Q: The target is 2-hydroxychromene-2-carboxylate isomerase from an Acidobacteriota bacterium, and the binder is an 83-residue minibinder.

Target sequence: MIQVPFYFDFISPYSWLALTQAPKMSARLGIRWELRPVVYAKLLEAHGLLGPGEVPAKRKAMFADLLRCSHLLGQPFSGPPAHPFRSLQALRIACLFRKQDGALDLCLALANAAWAEGRDLTDMAVLAEVVAAQGLLAEGLEERLQEPDLKADLRALTDGALAAGVFGVPTFLHDGELFWGHDRMEHLEKRITGDLPPAGEQLKELQRLRRGTDRPSLPVKGK

Starting design: MTASELPAQDQAALILEIARQQGDRMARRLLLSPRDRRRVVRIARSGRPPSREERALVRYYVDMASFFFSDEALLRFWREALR

This is the structural model for those sequences.
């Protein structure tokens, strides 16, 4: 059975859209998602990027695009109480349960709580309710999320994503190739079914393409 | 020992030292609103043990900082805060 790493953060509405499509796609293809919750803020910092919600023009365009995608995919949208929002505890929950049966459904339920139902993922009562509704053990959840080994696991997943070249979420990794964005799940599917041939030697040639010029790095004035 | 295992008042002291050395760039890394950034610094400066609600914000700050600094670096910030 093909296992596909799936990198996501609940702060990303496109990670939510990918999660809504993941169960049907995996069932259709006979594949398994290897769930890899990551801290998107760390990916952004490592690459010197701003998230789309941090850039006013991108934020506006992102919400317009999100509403179109939600409508076309038939996914009800309500939006979270604030965006960006602190997703750290929800990511730890995903990390805690990611190797258990029902982990994908839990991650979808957490994402739906924020994006489809407008709930506050910084509220431990909300998080515990979602975990319990999935038939998973919610007893002592807040204390369990403080365990040093769990915190280290999420850091390792995030560092592993950086080492794999992940720069945004959602991202899927298949045969050493990154498929970045919920709207690239169709490409991933066609690659797996054989309807989209591998890039071949032309990709290697493009990767060796020289940079003819560069913008200067933004100067660090004054410290 | 990790910075996340420190008592809340030691985490508060650690936060003040990180804020002093890192400036405004830390708020972006941590996804803190300007209001929450001011609040966490105010909590840390008070010298009082944080309330239950305040502990959650202090813990969040330190936990998120652990994605940007090694455990050794965080404990070094904390030792600087104790001087």
């Amino acid at each position: 059975m093909i296992q596909v790493p799936f990198y996501f953060d609940f702060i990303s509405p496109y990670s939510w859209l990918a999660l809504t499509q993941a169960p049907k796609m995996s069932a259709r293809l006979g594949i398994r998602w290897e769930l890899r919750p990551v801290v998107y803020a760390k990916l952004l910092e490592a690459h010197g990027l701003l998230g789309p919600g941090e850039v006013p023009a991108k934020r506006k365009a992102m919400f317009a695009d999100l509403l179109r995608c939600s409508h076309l995919l038939g996914q009800p949208f309500s939006g979270p109480p604030a965006h960006p929002f602190r997703s750290l505890q929800a990511l730890r929950i995903a990390c805690l349960f990611r190797k258990q049966d029902g982990a994908l459904d839990l991650c979808l339920a957490l994402a739906n709580a924020a994006w489809a139902e407008g709930r506050d993922l910084t509220d431990m009562a909300v998080l515990a309710e979602v975990v319990a509704a999935q038939g998973l053990l919610a007893e002592g959840l807040e204390e369990r999320l403080q365990e040093p080994d769990l915190k280290a696991d999420l850091r390792a997943l995030t560092d592993g994503a950086l080492a794999a070249g992940v720069f945004g979420v959602p991202t899927f990794l298949h045969d050493g190739e990154l498929f970045w964005g919920h709207d690239r799940m169709e490409h991933l599917e066609k690659r797996i079914t054989g309807d989209l041939p591998p890039a071949g030697e032309q990709l290697k040639e493009l990767q060796r393409l020289r940079r003819g010029t560069d913008r200067p790095s933004l100067p660090v004035k004054g410290k | 020992m990790t910075a996340s295992e420190l008592p809340a008042q030691d985490q508060a002291a650690l936060i003040l030292e990180i804020a002093r050395q890192q400036g405004d760039r830390m708020a972006r890394r941590l996804l803190l609103s300007p209001r929450d950034r001011r609040r966490v610094v105010r909590i840390a400066r008070s010298g009082r043990p944080p309330s239950r609600e305040e502990r959650a914000l202090v813990r969040y700050y330190v936990d998120m900082a652990s994605f940007f600094f090694s455990d050794e670096a965080l404990l070094r910030f904390w030792r600087e805060a104790l001087r």

How does the binder sit on the target?

A: All structures and outcomes here are computed predictions, not laboratory measurements. The binder makes most of its contacts through helix 4. Its M64 and F67 lie against the target's V39 and L88, with F67 also reaching L154, R155 and T158, while its F68 rests on the target's K42 and E45.

On the same helix, D63 forms salt bridges with the target's R92 and K151, Y60 lies against the target's R86 and L88, and R59 hydrogen-bonds to the target's Q146. From helix 2, the binder's R29 pairs with the target's E45. This design is the first template, meaning the best so far, on which each change is made and against which it is judged.

Q: What does M64V, in the binder's helix 4, do?

A: It ranks far lower, and the template keeps M64. Methionine lies against the target's V39 and L88, but with valine the binder has no reliable predicted placement. Valine is also hydrophobic, but it is shorter and branches next to the backbone, so it probably reaches that surface poorly and suits the helix less well.

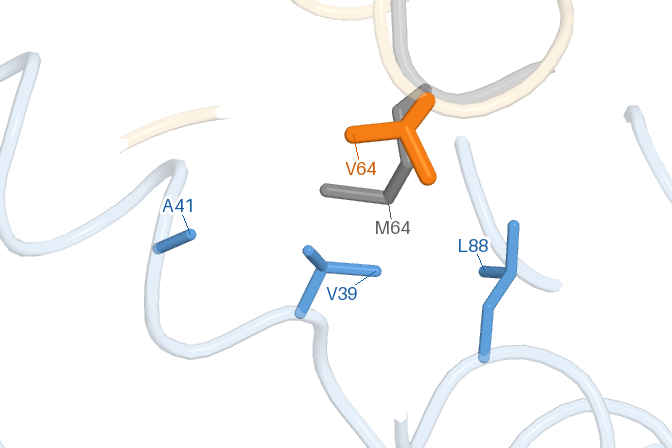
M64V is shown near the target's V39, A41 and L88, with the old side chain gray, the new one orange and target residues blue. Dashes in these pictures mark polar contacts in a single prediction; the description keeps to bonds found in a majority of the models.

Q: What about D36G, in helix 3?

A: The modelled interface improves, and D36G enters the template. The aspartate only grazes the target's R86, and glycine makes no consistent contact. The gains appear at the binder's R29, which now lies against the target's L44, hydrogen-bonds to the backbone of L49 and forms a salt bridge with E54. Removing the side chain may let the binder settle differently, though the local contacts do not show how.

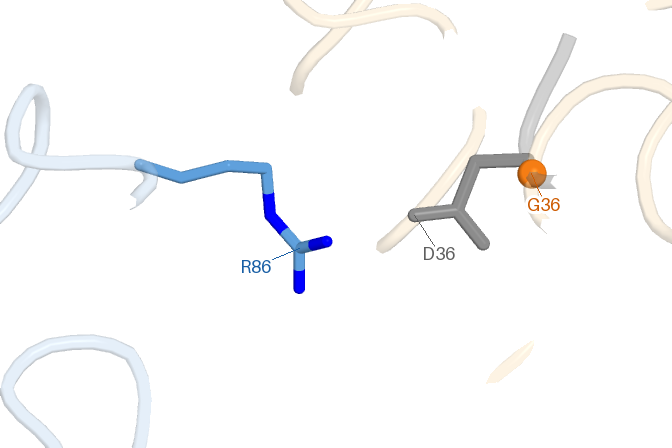
D36G is shown with the target's R86.

Q: How does F68Q fare, in helix 4?

A: It is predicted to weaken binding greatly, so F68 stays. In the template, the ring covers the target's A41, K42 and E45, and with glutamine no dependable arrangement of the complex emerges. Lysine and glutamate have nonpolar stems beneath their charged tips, and a broad ring probably covers these better than a polar amide can.

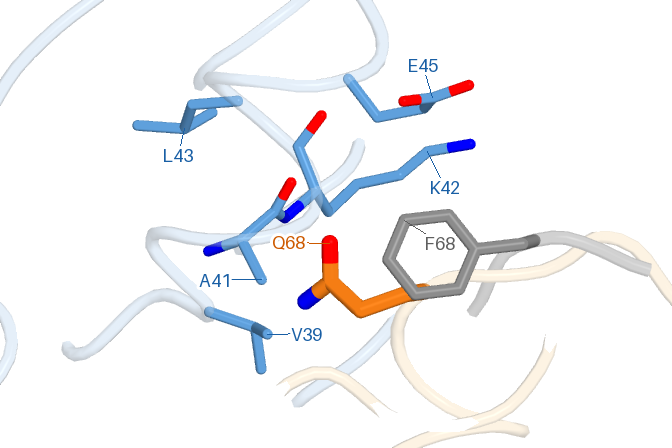
F68Q is laid onto the template's pose beside the target's V39, A41, K42, L43 and E45.

Q: And R29Q, in helix 2?

A: This design ranks lower and is set aside. Arginine touches the target's A41, L44 and E45, pairs with E45 and E54, and hydrogen-bonds to the L49 backbone. Glutamine keeps only its contact with E45, now through a hydrogen bond, and the binder's L31 also loses the target's F85. The shorter side chain seems unable to span this patch.

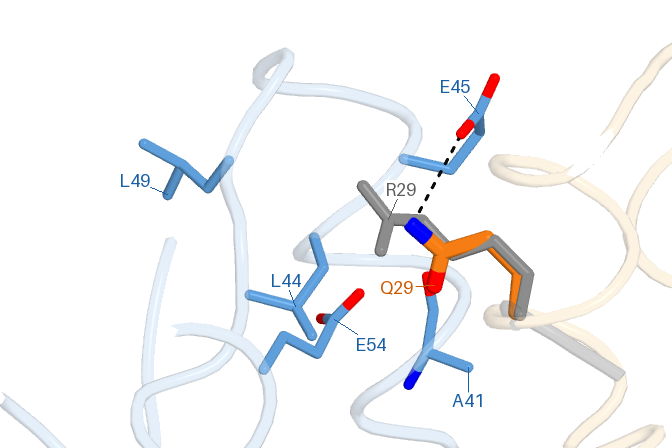
R29Q is shown with the target's A41, L44, E45, L49 and E54.

Q: What happens with R52H, in helix 4?

A: The ranking is about the same, and the template retains R52. A salt bridge with the target's E142 becomes a hydrogen bond to the same residue. That suggests a polar partner serves here about as well as a full positive charge.

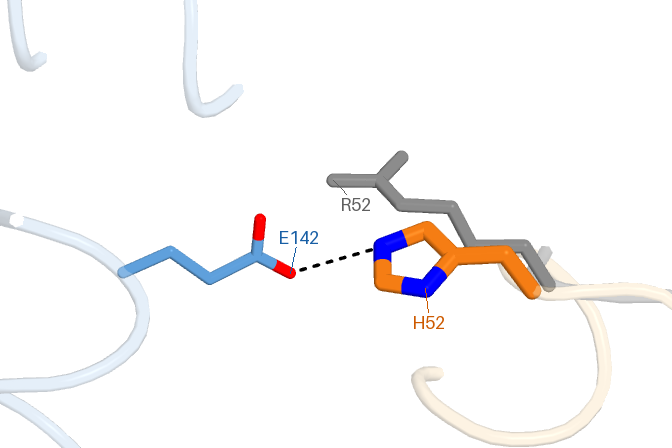
R52H is shown beside the target's E142.

Q: What comes of D71E, in helix 5?

A: It is predicted to stabilize the complex and joins D36G in the template. Neither aspartate nor glutamate has a lasting contact with the target, so the contacts do not explain the gain. Glutamate generally favors helices more than aspartate does and might steady the binder itself, but that is conjecture.

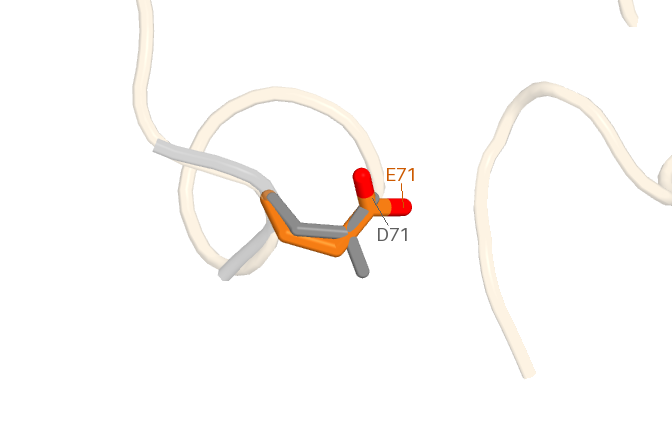
D71E is shown with no target residue close enough to be drawn.

Q: How about V41A, in the binder's helix 3?

A: The modelled interface is essentially unchanged, and the valine stays. Neither side chain touches the target consistently, so trimming this position has no direct contact to disturb.

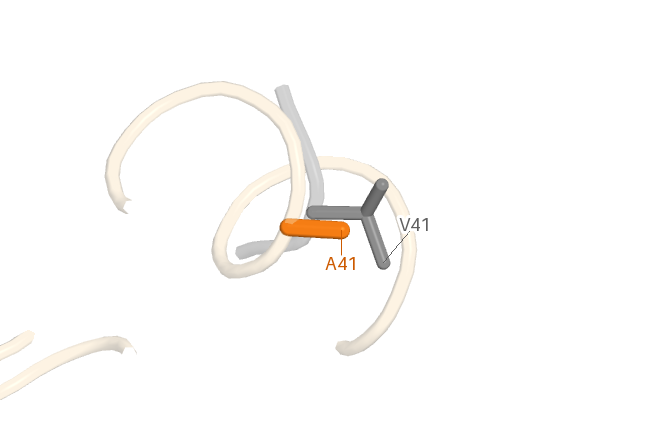
The binder's V41A is shown with no target residue near enough to be drawn.

Q: What does F68N do, in helix 4?

A: The design ranks far lower, leaving F68 in place. The ring's contacts with the target's A41, K42 and E45 give way to a complex whose arrangement is uncertain. Asparagine and glutamine differ in length but fare alike, which suggests that the shared loss of a large nonpolar face is what matters.

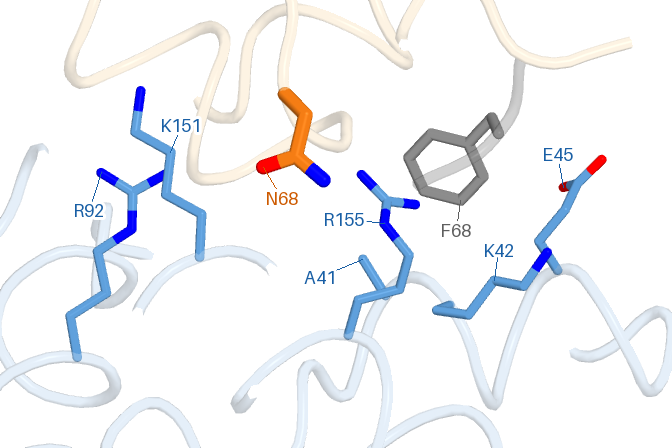
F68N is laid onto the template's pose among the target's A41, K42, E45, R92, K151 and R155.

Q: And Y60E, on the same helix?

A: This change is predicted to strengthen binding, and the template now carries D36G+Y60E+D71E. Like tyrosine, glutamate lies against the target's R86 and L88, but it adds a salt bridge with R86. Its stem plausibly preserves the packing while its tip complements the positive charge.

Other contacts shift too, so the salt bridge may not account for the whole gain. The binder's Y61 now rests on the target's R86, its D63 packs against K151, and its L31 trades the target's F85 for I11.

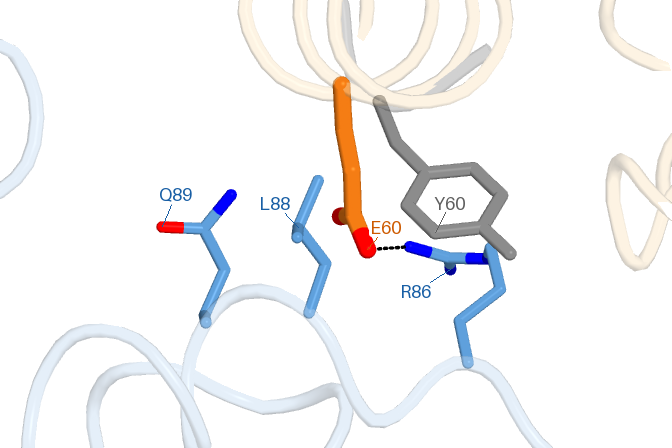
Y60E is shown with the target's R86, L88 and Q89.

Q: What is the outcome of M26V, in helix 2?

A: The modelled interface deteriorates, and M26 is kept. Methionine only brushes the target's E45, and valine only brushes its K221, so these contacts explain little. Valine's lower preference for helices could unsettle the segment that carries the binder's R29.

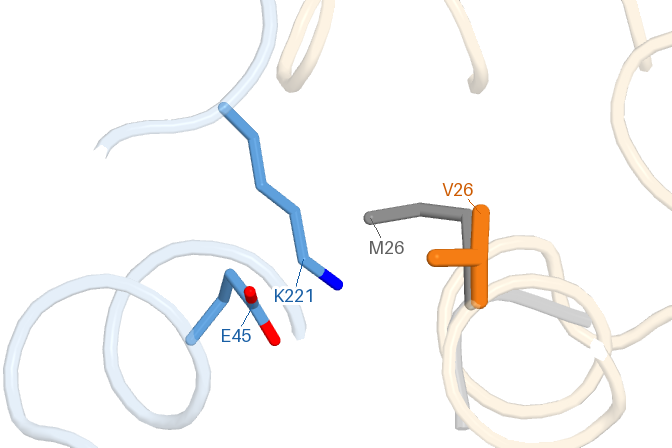
M26V is shown with the target's E45 and K221.

Q: How does A73L do, in helix 5?

A: It ranks about level with the template, which keeps A73. Neither alanine nor leucine makes a consistent contact with the target, so the extra hydrophobic bulk apparently finds nothing there to cover.

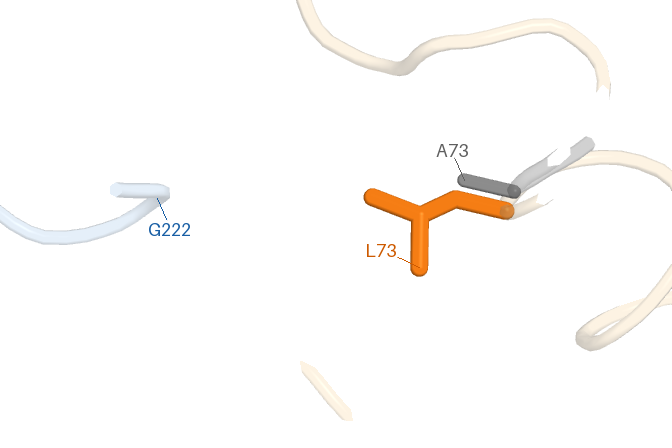
A73L is shown with the target's G222.

Q: What about R28N, in helix 2?

A: Predicted binding is much the same, and R28 stays. Arginine lies against the target's E54 and forms a salt bridge with it, whereas asparagine hardly reaches it. The pairing appears dispensable, perhaps because the binder's R29 also engages E54 in the template.

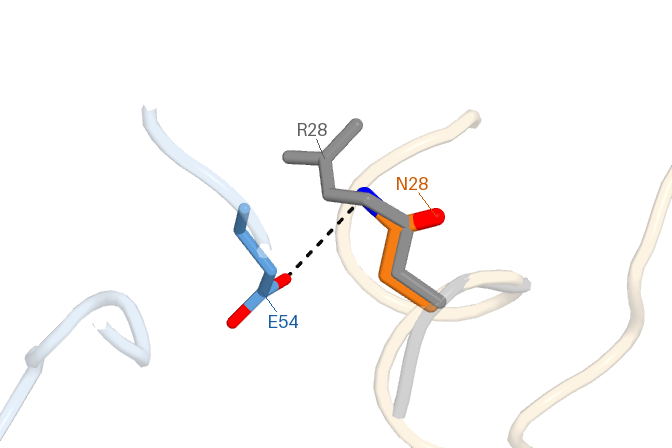
R28N is shown beside the target's E54.

Q: What happens with Y61Q, in helix 4?

A: It is predicted to destabilize the complex severely, so the template holds on to Y61. Tyrosine rests against the target's R86, and with glutamine the binder's position becomes unreliable. Aromatic rings pair well with arginine, which may be part of the reason. The ring could also support the binder's own fold, and this change cannot separate those roles.

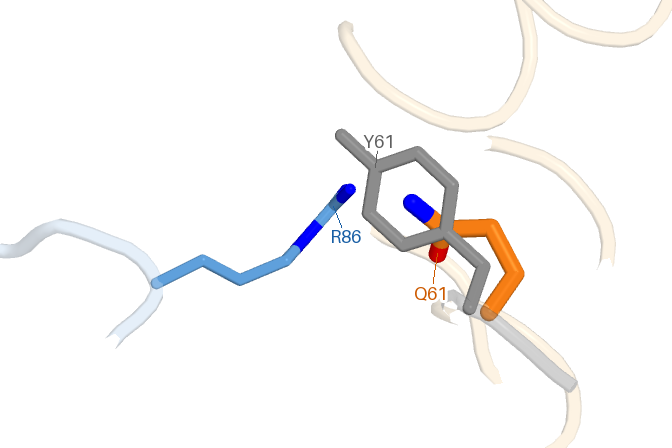
Y61Q is shown with the target's R86.

Q: How does R29Y fare, in helix 2?

A: It ranks about the same, and R29 remains. Tyrosine gives up arginine's salt bridges with the target's E45 and E54 and its contact with A41. However, it lies against L44, E45 and L49 and keeps the hydrogen bond to the L49 backbone.

Nearby, the binder's R25 exchanges its salt bridge with the target's E45 for a hydrogen bond to the G48 backbone. The binder's R28 loses its salt bridge with E54, and its L31 leaves the target's P84. Set beside R29Q, this suggests that reaching the target's loop at L49 matters more than carrying a charge.

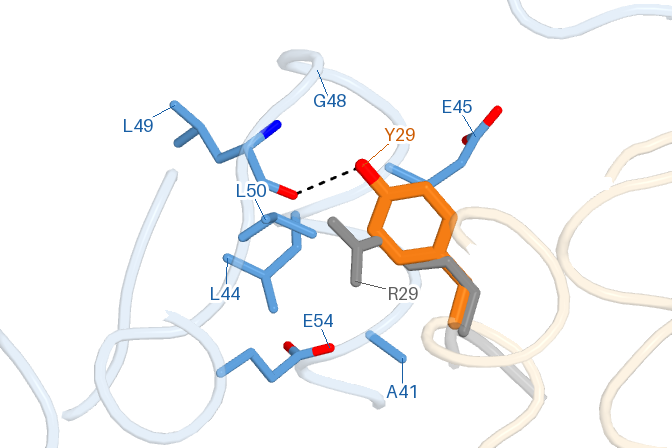
R29Y is shown with the target's A41, L44, E45, G48, L49, L50 and E54.

Q: And D63I, in helix 4?

A: The modelled interface deteriorates sharply, and D63 is retained. Aspartate forms salt bridges with the target's R92 and K151, while the isoleucine design has no trustworthy placement. A branched hydrocarbon cannot compensate those positive charges, which probably explains the loss.

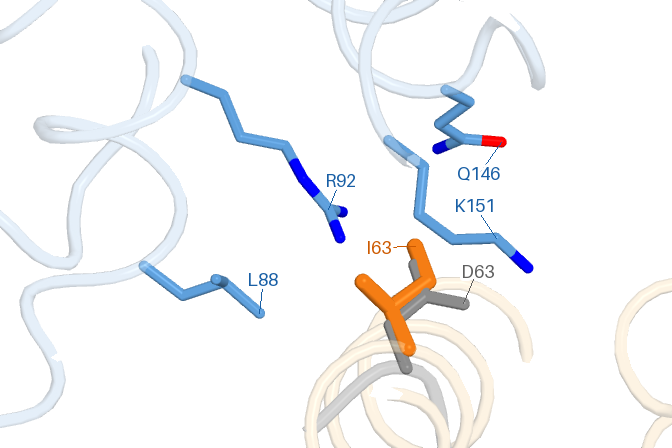
D63I is shown with the target's L88, R92, Q146 and K151.

Q: What does R25E do, in helix 2?

A: The ranking hardly moves, and the template keeps R25. Its salt bridge with the target's E45 disappears, and glutamate only skims the target's L50 and L218. The binder's R29 also loses its contacts with the target's A41 and L44 and its salt bridge with E45. That even a charge reversal is tolerated suggests these pairings with E45 contribute little.

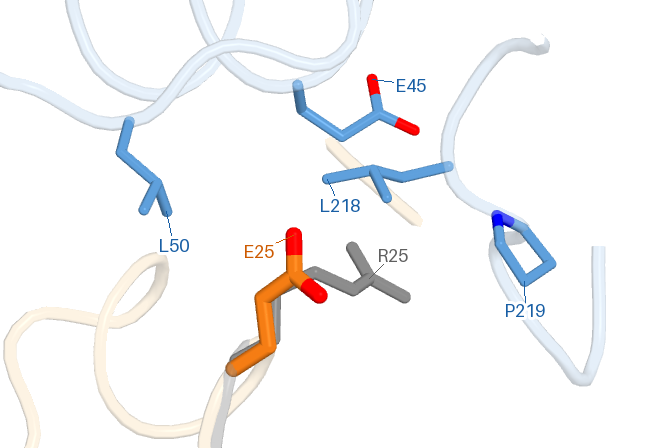
R25E is shown with the target's E45, L50, L218 and P219.

Q: How about R28I, on the same helix?

A: Predicted binding is again about the same, so R28 stays. Isoleucine still lies against the target's E54 but cannot form the salt bridge. With asparagine also tolerated, this position seems to need neither positive charge nor close packing.

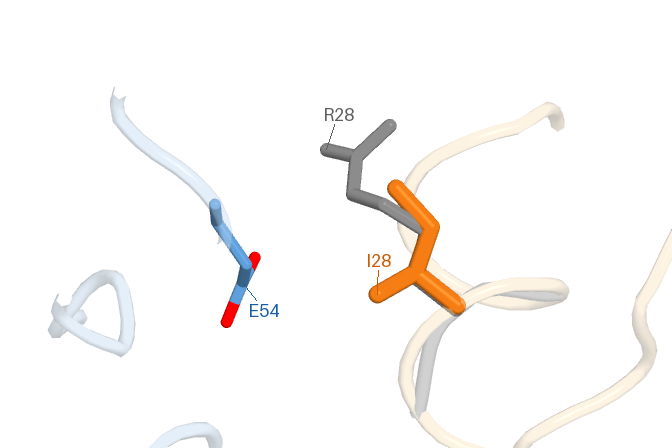
R28I is shown beside the target's E54.

Q: Which design is best overall?

A: The template with D36G+Y60E+D71E ranks far higher than the starting design, and its interface is predicted with confidence.

Final design: MTASELPAQDQAALILEIARQQGDRMARRLLLSPRGRRRVVRIARSGRPPSREERALVREYVDMASFFFSEEALLRFWREALR

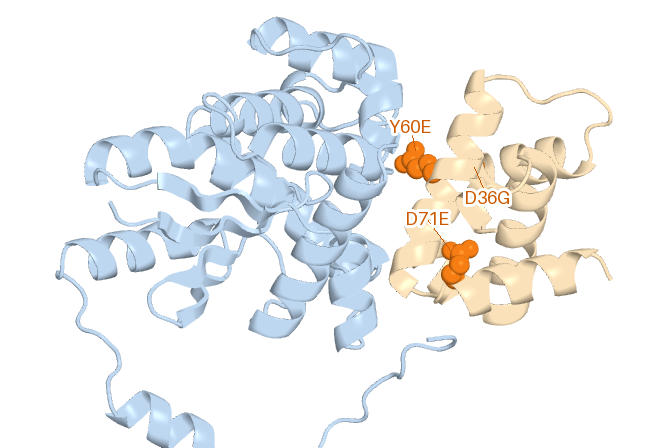
The final complex is shown with the target pale blue, the binder pale orange and the side chains that differ from the start as orange spheres.

Q: What does this target want from a binder?

A: The predictions favor an interface carried by helix 4, with a long hydrophobic side chain at binder position 64 against the target's V39 and aromatic rings at 61 and 68. The binder's F67 also packs broadly, though no change tests it. Acidic side chains suit the target's basic residues, with the binder's E60 facing R86 and its D63 facing R92 and K151.

At binder position 29, they favor a long side chain that can hydrogen-bond to the target's L49 backbone, such as arginine or tyrosine. They also prefer glycine at 36 and glutamate at 71, for less clear reasons. Binder positions 25, 28, 41, 52 and 73 tolerate the changes tried. The predictions argue against valine at 26 or 64, glutamine at 29, isoleucine at 63, and polar amides in place of the rings at 61 and 68.